Nanobody design against bacterial RNA pyrophosphohydrolase

Target, bacterial RNA pyrophosphohydrolase: MIDSEGFRPNVGIILANDNGQVLWAKRIGHNAWQFPQGGIHFGETPEQALYRELREEVGLLPEHVQIIAQTKGWLRYRLPHRYIRPDSDPVCIGQKQKWFLLKLTASTRHIQLNLSDPPEFDEWQWVSYWYPLGQVVNFKRDVYRKAMMELCMLLPQQQTFEKSSL

Starting nanobody, numbered sequentially along the chain: QVQLQESGGGLVQPGGSLRLSCAASGFTSSDDVLSWVRQAPGEGREWVSTIFSISGATYYADSVKGRFTIARDNVKNTLYLLMDSLKSDDTAVYYCARNPPNNVFGLYWGQGTQVTVSS

Predicted structure:
């Protein structure tokens, strides 16, 4: 759904386990790994879209996770001029993304990639937090960098989380 | 145990420069990710810049790109932030932060140093 400023909203999901590693998933039919992400539907809040995407792509329910941090504002980029359709109603001039850092609070057996039809992913693994930044396809790297750096810096000081993460 | 101590803050006029330092003791890994974060009065924390220790890769928030430079001196085990073309919006307490690569919850902060940009 395009907003009043011409931006299409999306959410991204970084899911961490008790060891502070994050879920990294492989797209079906592609040799490409990514974080789960998806568009915000008409009438959804970012949090509602987050939980819908979490269920559809990762099989997790709200009671299985805790929201630890979210980006403070929207991470925006504009479409190149040649992609803007000035006759469309509304005109889409770019995309805006809100990213969430979640902690898994349930067993990993609840992670299921095959609940959507068609499923988005066919493999997943736990990886070090920064590993995706070096592995993601080049054109997504700047967006990942900004999101991952902001989310990491929004965490409480280590003393609060270090006990629960070790 | 990591101990981080920031220094080099102060009062400066708009357009001026400062160099912040973060002395680190107890660093145990060359693959740590080191960052500068700032907090203005009445605001939340804002990421400023990051350097990856192994690759030397550097990254900057849009608000400081082209004006700030992050650097690490491995001999002195010191992280720097060179700030040029300072604006009043840069007024904040600046913290250095360390994130071990394998645990996002292992983030650790220093005590901070005050930067005030005022005419």
């Amino acid at each position: 759904m395009i907003d009043s400023e011409g931006f299409r909203p999306n959410v991204g999901i970084i899911l961490a386990n008790d060891n502070g590693q994050v879920l990294w998933a492989k797209r079906i039919g592609h040799n490409a790994w990514q974080f789960p992400q998806g568009g915000i539907h008409f009438g959804e809040t970012p949090e509602q879209a987050l939980y819908r995407e979490l269920r559809e792509e990762v099989g997790l329910l709200p009671e299985h996770v805790q929201i630890i941090a979210q980006t403070k504002g929207w991470l925006r980029y504009r479409l190149p001029h040649r992609y803007i359709r000035p006759d469309s109603d509304p005109v889409c001039i770019g995309q805006k993304q809100k990213w969430f850092l979640l902690k898994l609070t349930a067993s990993t057996r609840h992670i299921q990639l095959n609940l959507s039809d068609p499923p988005e992913f066919d493999e997943w693994q736990w990886v070090s937090y920064w590993y995706p930044l070096g592995q993601v396809v080049n054109f997504k790297r700047d967006v990942y960098r900004k999101a991952m750096m902001e989310l990491c810096m929004l965490l409480p000081q280590q003393q609060t989380f270090e006990k629960s993460s070790l | 145990q990591v101990q981080l101590q920031e220094s080099g803050g102060g009062l400066v006029q708009p357009g001026g420069s400062l160099r912040l330092s973060c002395a680190a003791s107890g660093f145990t890994s060359s693959d740590d990710v080191l960052s500068w974060v700032r907090q203005a009065p009445g605001e939340g924390r804002e990421w400023v810049s990051t350097i990856f220790s192994i690759s030397g890769a550097t990254y900057y928030a849009d608000s400081v790109k082209g004006r700030f430079t992050i650097a690490r001196d491995n001999v002195k085990n010191t992280l720097y932030l060179l700030m040029d073309s300072l604006k009043s919006d840069d007024t904040a307490v600046y913290y250095c932060a360390r994130n071990p690569p394998n645990n996002v919850f292992g983030l650790y902060w220093g005590q901070g140093t005050q930067v005030t940009v005022s005419s």

All structures and outcomes here are computed predictions, and none has been checked by experiment.

1. V104D with L107I greatly weakens predicted binding. In the parent, meaning the best design so far, Val104 of CDR3 forms a backbone hydrogen bond with target Gly20 and rests against target Tyr129, while binder Leu107 touches target Cys152. The candidate cannot be placed reliably on the target. Burying a charged aspartate is a plausible cause, though the two replacements are not separated here.

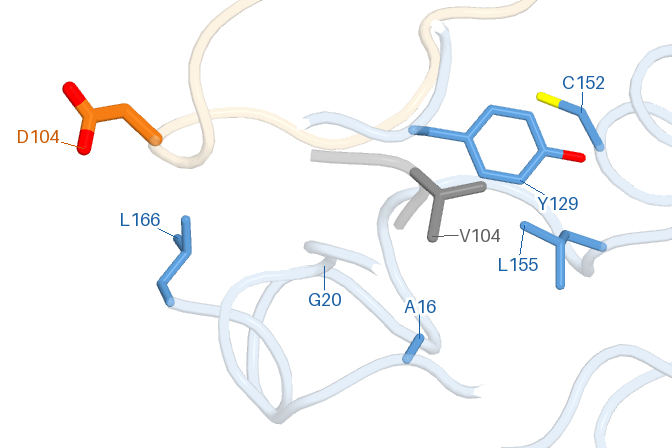
V104D laid onto the parent's pose, with the old side chain gray, the new one orange and target residues, including Gly20 and Tyr129, blue. In every panel, a dashed line is a polar contact in that particular model; the text counts only contacts that most of the models share.

2. Once F105I and L107T are in the sequence, affinity is expected to be much lower. The parent's Phe105, in CDR3, sits among target Ala16, Gly20, Lys103 and Leu155. Isoleucine offers less surface than the ring, and threonine makes position 107 smaller and more polar. Either could loosen the loop's hold, but there is no dependable pose to inspect.

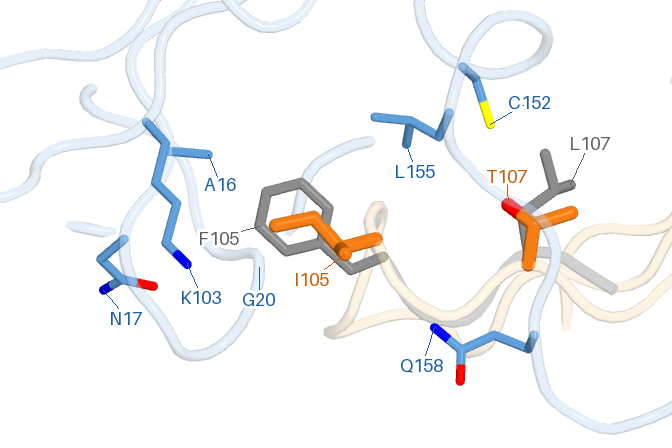
F105I and L107T, with target Ala16, Gly20, Lys103, Cys152 and Leu155.

3. If S55T and F105W are made, binding is predicted to be better. Binder Trp105 keeps the phenylalanine's partners, reaches target Ile68 and Leu101, and hydrogen bonds to the backbone of target Asn17. Its larger ring and its NH donor probably explain the gain, since CDR2 position 55 makes no lasting contact as serine or threonine. Both replacements are carried forward.

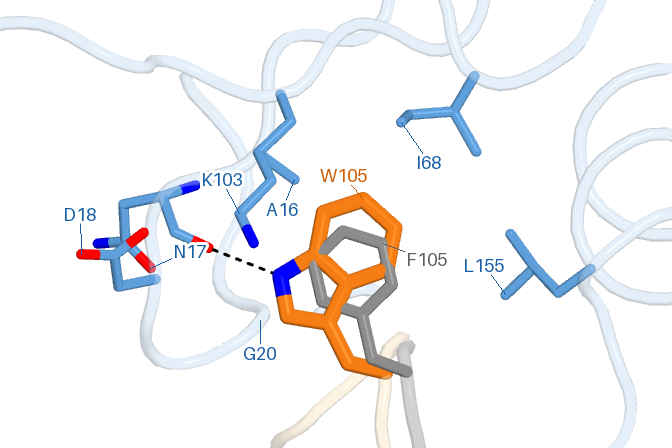
F105W, with target Ala16, Asn17, Ile68, Lys103 and Leu155.

4. Consider N103G. It badly hurts modelled binding. Binder Asn103 only brushes target Asn19 and Gly20, so its contacts do not explain why the candidate lacks a reliable pose. Glycine may make CDR3 too flexible just ahead of Val104 and Trp105.

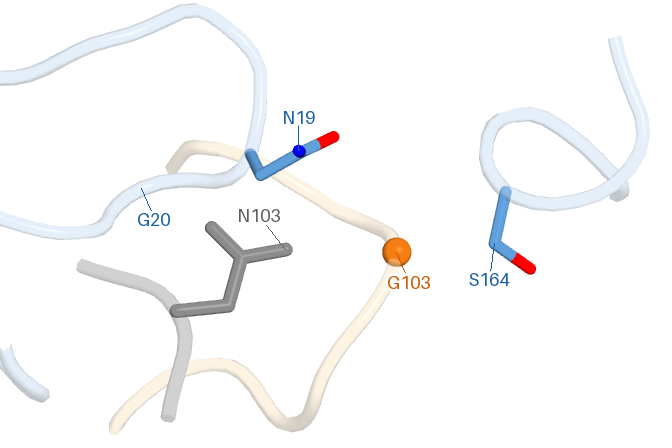
N103G laid onto the parent's pose, with target Asn19 and Gly20.

5. The verdict on V104L with W105L is sharply reduced binding in the prediction. In the parent, these neighbours cover the target patch around Gly20, Tyr129 and Leu155, whereas the candidate has no convincing placement. Leucine at 105 can neither match the ring's reach nor donate its hydrogen bond to target Asn17, which may be the problem, although position 104 changes too.

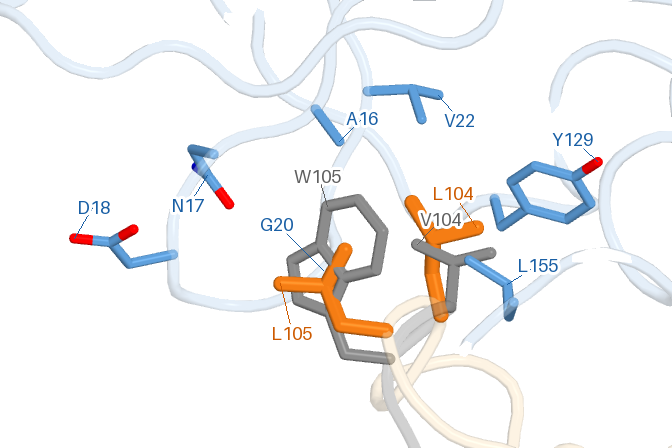
V104L and W105L, with target Asn17, Gly20, Tyr129 and Leu155.

6. V33L with Y59R severely weakens computed binding. The parent's Val33, in CDR1, meets target Trp130, and its Tyr59, in CDR2, lies against Arg145 and Met149 on a target helix. Leucine might crowd the tryptophan, and the new arginine might repel Arg145. Without a trustworthy pose, both remain inferences.

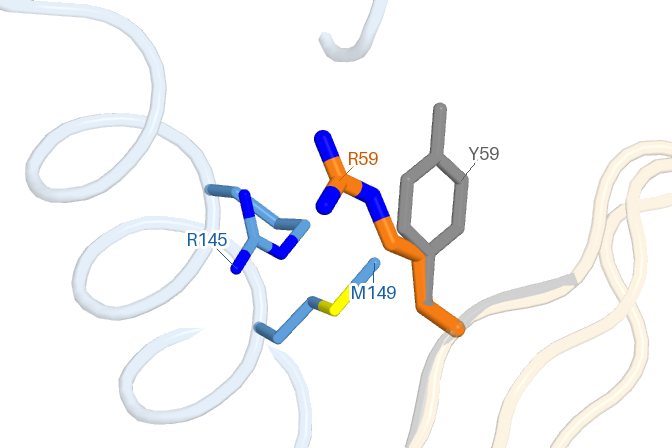
Y59R laid onto the parent's pose, with target Arg145 and Met149.

7. Once N102T and V104P are in place, predicted affinity is far lower. The parent's Asn102 only grazes the target, but its Val104 bonds backbone to backbone with target Gly20. Proline lacks a backbone NH and restricts loop shape, so it is the likelier reason that no clear binding pose emerges.

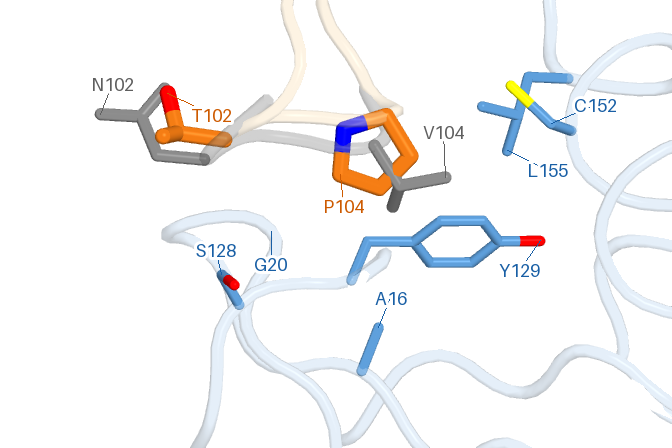
N102T and V104P, with target Gly20, Ser128 and Tyr129.

8. If N103G and Y108H are made, binding is expected to be much poorer. The parent's Tyr108, in CDR3, leans on target Gln159 and Thr160, and the candidate's position on the target is uncertain. N103G alone has a similar effect in candidate 4, so this says little about histidine at 108.

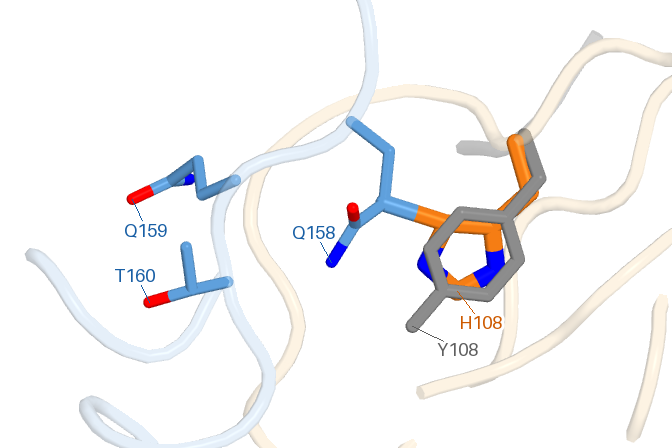
Y108H, with target Gln158, Gln159 and Thr160.

9. Take S35G with Y108F. The pair leaves predicted binding about the same. Glycine at CDR1 position 35 gives up most of the contact with target Met153, and the ring at 108, now without its hydroxyl, moves from target Gln159 and Thr160 to Gln157. New contacts of binder Trp47 with target Glu150 and binder Leu107 with target Met153 may compensate. The parent stays.

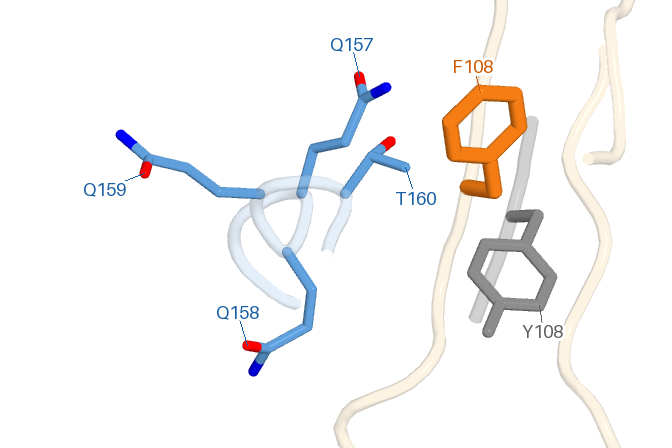
Y108F, with target Gln157, Gln158, Gln159 and Thr160.

10. The verdict on Y108W is essentially unchanged modelled binding. Where tyrosine rests on target Gln159 and Thr160, tryptophan only skims them and Gln158. This polar target loop seems to offer a larger ring nothing extra, and the replacement is not kept.

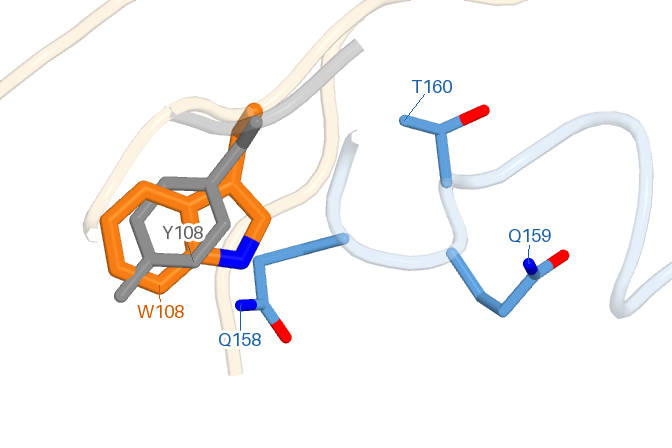
Y108W, with target Gln158, Gln159 and Thr160.

11. N99Q with V104L improves predicted binding. Binder Gln99 hydrogen bonds to target Trp130, as the parent's asparagine does. Binder Leu104 keeps the backbone bond to target Gly20 and the contact with Tyr129, and extends to target Leu101 and Leu155. Fuller hydrophobic packing is a plausible source of the gain, though glutamine may contribute. In hindsight, W105L looks the likelier fault in candidate 5. N99Q and V104L both join the parent.

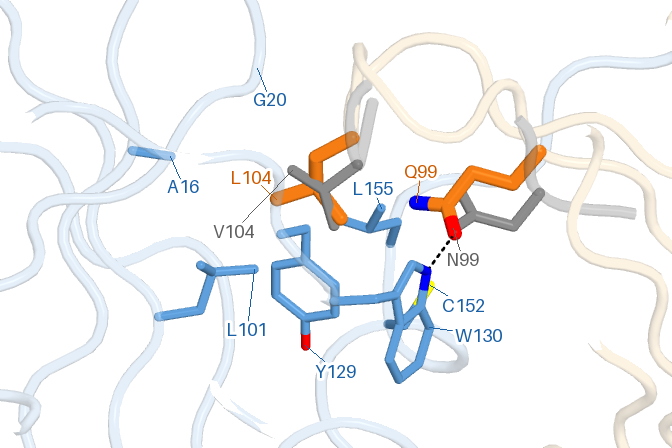
N99Q and V104L, with target Gly20, Leu101, Tyr129, Trp130 and Leu155.

12. Once Y59R and Y108M are in the sequence, computed affinity is lower. Binder Arg59 brings a positive charge close to target Arg145 and loses the tyrosine's contact with Met149, while binder Met108 lets go of target Thr160. The salt bridge from binder Asp62 to target Lys146 also disappears. Repulsion and lost contacts may both play a part.

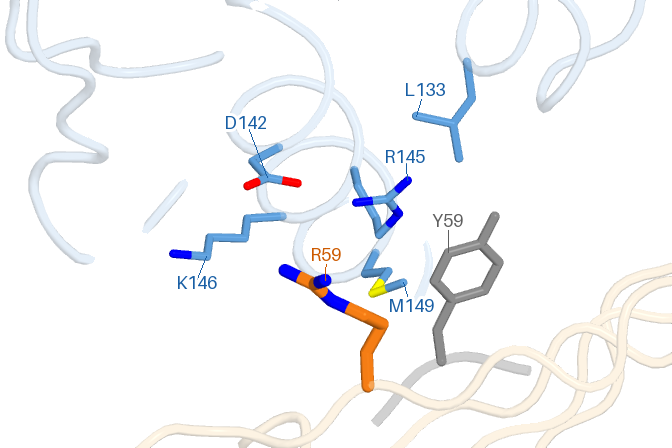
Y59R, with target Arg145, Lys146 and Met149.

13. If L107I is made, binding is expected to be better. Leucine touches target Cys152 and Leu155, whereas isoleucine touches only Leu155, and binder Arg45 loses its hydrogen bond to that residue's backbone. The contacts therefore do not explain the gain; perhaps the beta-branched side chain steadies CDR3. L107I is carried forward, and the result points toward V104D as the trouble in candidate 1, albeit with a different parent.

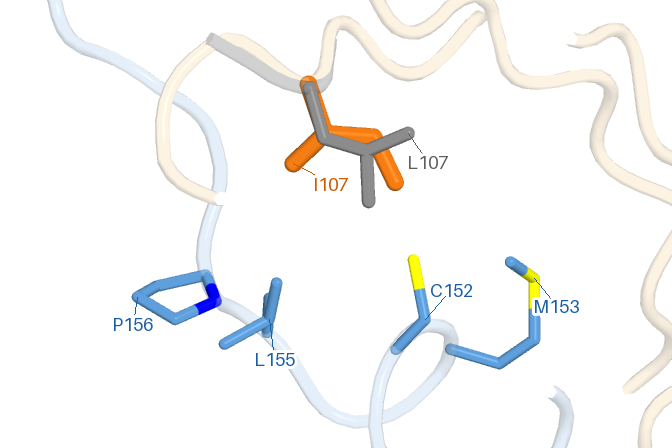
L107I, with target Cys152, Met153, Leu155 and Pro156.

14. Consider V33D with G106V. The pair greatly hurts predicted binding. Aspartate at 33 hardly reaches target Trp130, where valine supplies a nonpolar partner, and binder Gln1 no longer rests against target Thr160. CDR3 position 106 has no stable contact before or after, but replacing a glycine can strain a loop, so either replacement could be responsible.

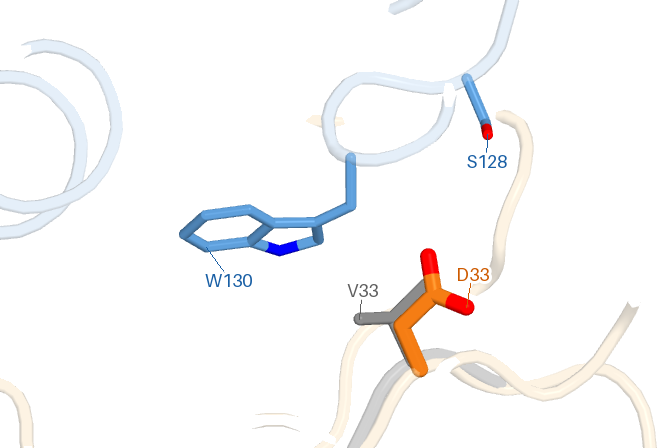
V33D, with the parent laid onto the candidate's pose, beside target Ser128 and Trp130.

15. The verdict on V33F with Y108N is much reduced computed binding. Binder Phe33 still meets target Trp130, but binder Gln99 loses its hydrogen bond to that residue, possibly through crowding. Binder Asn108 and Gln1 do not pack against target Thr160, and the salt bridge to target Lys146 is gone. Binder Arg45 regains its bond to the backbone of target Leu155, apparently too little to compensate.

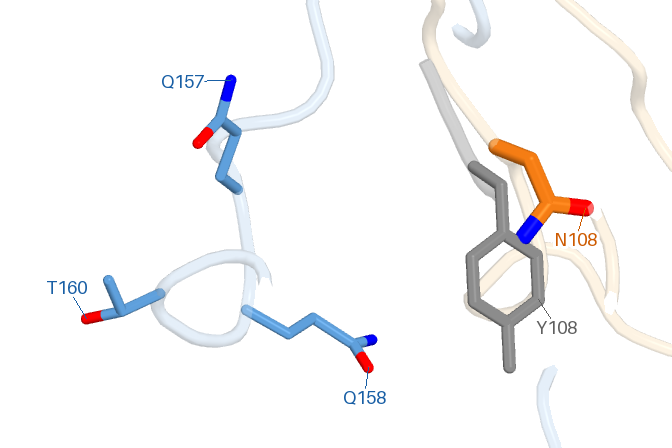
Y108N, with target Gln157, Gln158 and Thr160.

16. Y59E with Q99L strongly weakens modelled binding. Binder Glu59 forms a salt bridge with target Arg145 but leaves Met149, and binder Leu99 touches target Trp130 without the glutamine's hydrogen bond. Binder Gln1 and Tyr108 also lose their packing against target Thr160. The new charge pair seems not to repay these losses, though the cost cannot be assigned to one replacement.

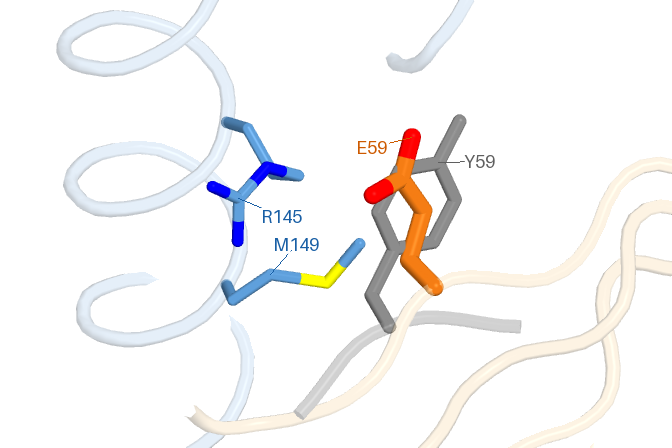
Y59E, with target Arg145 and Met149.

17. Once S35E and Y59F are in place, affinity is predicted to be far lower. Binder Phe59 preserves the contacts with target Arg145 and Met149. Position 35 trades a faint contact with target Met153 for faint ones with Met149 and Cys152, and binder Tyr108 leaves target Thr160. A charged glutamate facing the nonpolar side of the target helix is the likelier cause, although the missing tyrosine hydroxyl may matter.

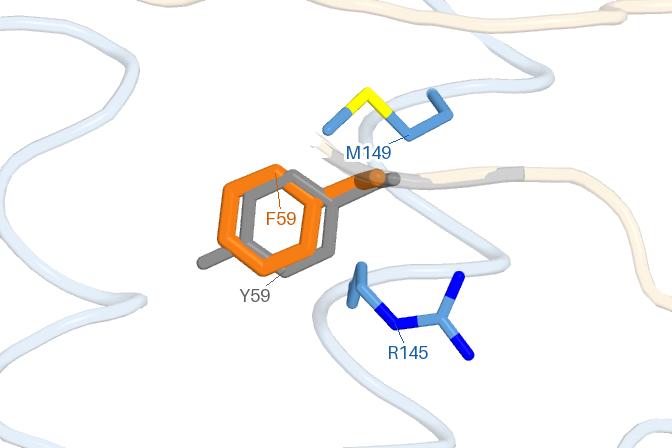
Y59F, with target Arg145 and Met149.

18. If N102V is made, binding is expected to be poorer. Asparagine and valine alike only graze target Asn19, Gly20, Gln21 and Ser128, so the contacts give no explanation. Asparagine may better suit the polar surroundings or the bend of CDR3. The parent stays.

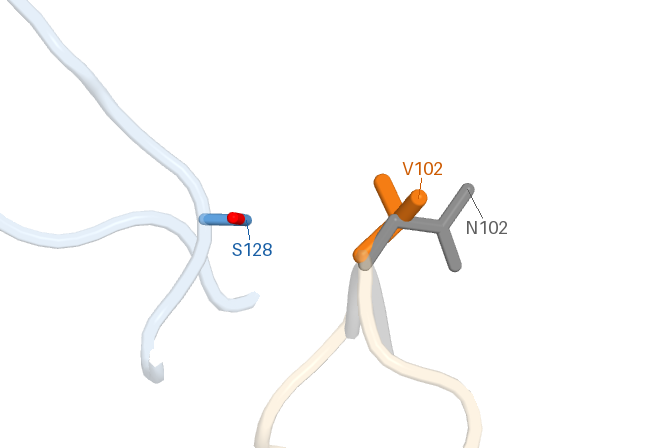
N102V, with target Ser128.

The best design overall is candidate 13, which carries S55T, N99Q, V104L, F105W and L107I. It is predicted to bind far better than the starting nanobody, and its interface is modelled with confidence.

Final sequence: QVQLQESGGGLVQPGGSLRLSCAASGFTSSDDVLSWVRQAPGEGREWVSTIFSITGATYYADSVKGRFTIARDNVKNTLYLLMDSLKSDDTAVYYCARQPPNNLWGIYWGQGTQVTVSS

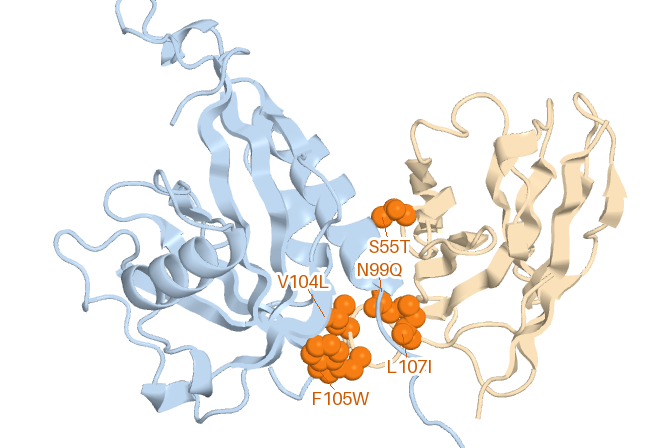
The whole final complex, with the target pale blue, the binder pale orange and the side chains that differ from the start as orange spheres.

The predictions favor a CDR3 that fills the target patch around Ala16, Gly20, Ile68, Leu101, Tyr129 and Leu155 with large hydrophobic side chains while hydrogen bonding to its backbone. That means tryptophan at binder position 105, bonded to target Asn17, and leucine at 104, whose backbone pairs with target Gly20. Isoleucine is preferred over leucine at 107, and position 99 appears to need a polar side chain, such as glutamine, that can bond to target Trp130.

On the target's helices, the favored design keeps a compact, nonpolar Val33 against target Trp130 and an aromatic Tyr59 across target Arg145 and Met149. Binder Val37, Trp47, Thr50, Phe52 and Trp109 cover target Met149 and Met153 between them, and binder Asp62 pairs with target Lys146, though no candidate varies these positions. Position 108 seems to accept tyrosine, phenylalanine or tryptophan.

The predictions disfavor glycine at binder position 103 and valine at 102, even though these positions hardly meet the target. With less certainty, because the replacements come in pairs, they also argue against acidic residues at 33, 35 or 104, a bulky ring at 33, either charge at 59, proline at 104, a smaller aliphatic side chain at 105 and valine in place of Gly106.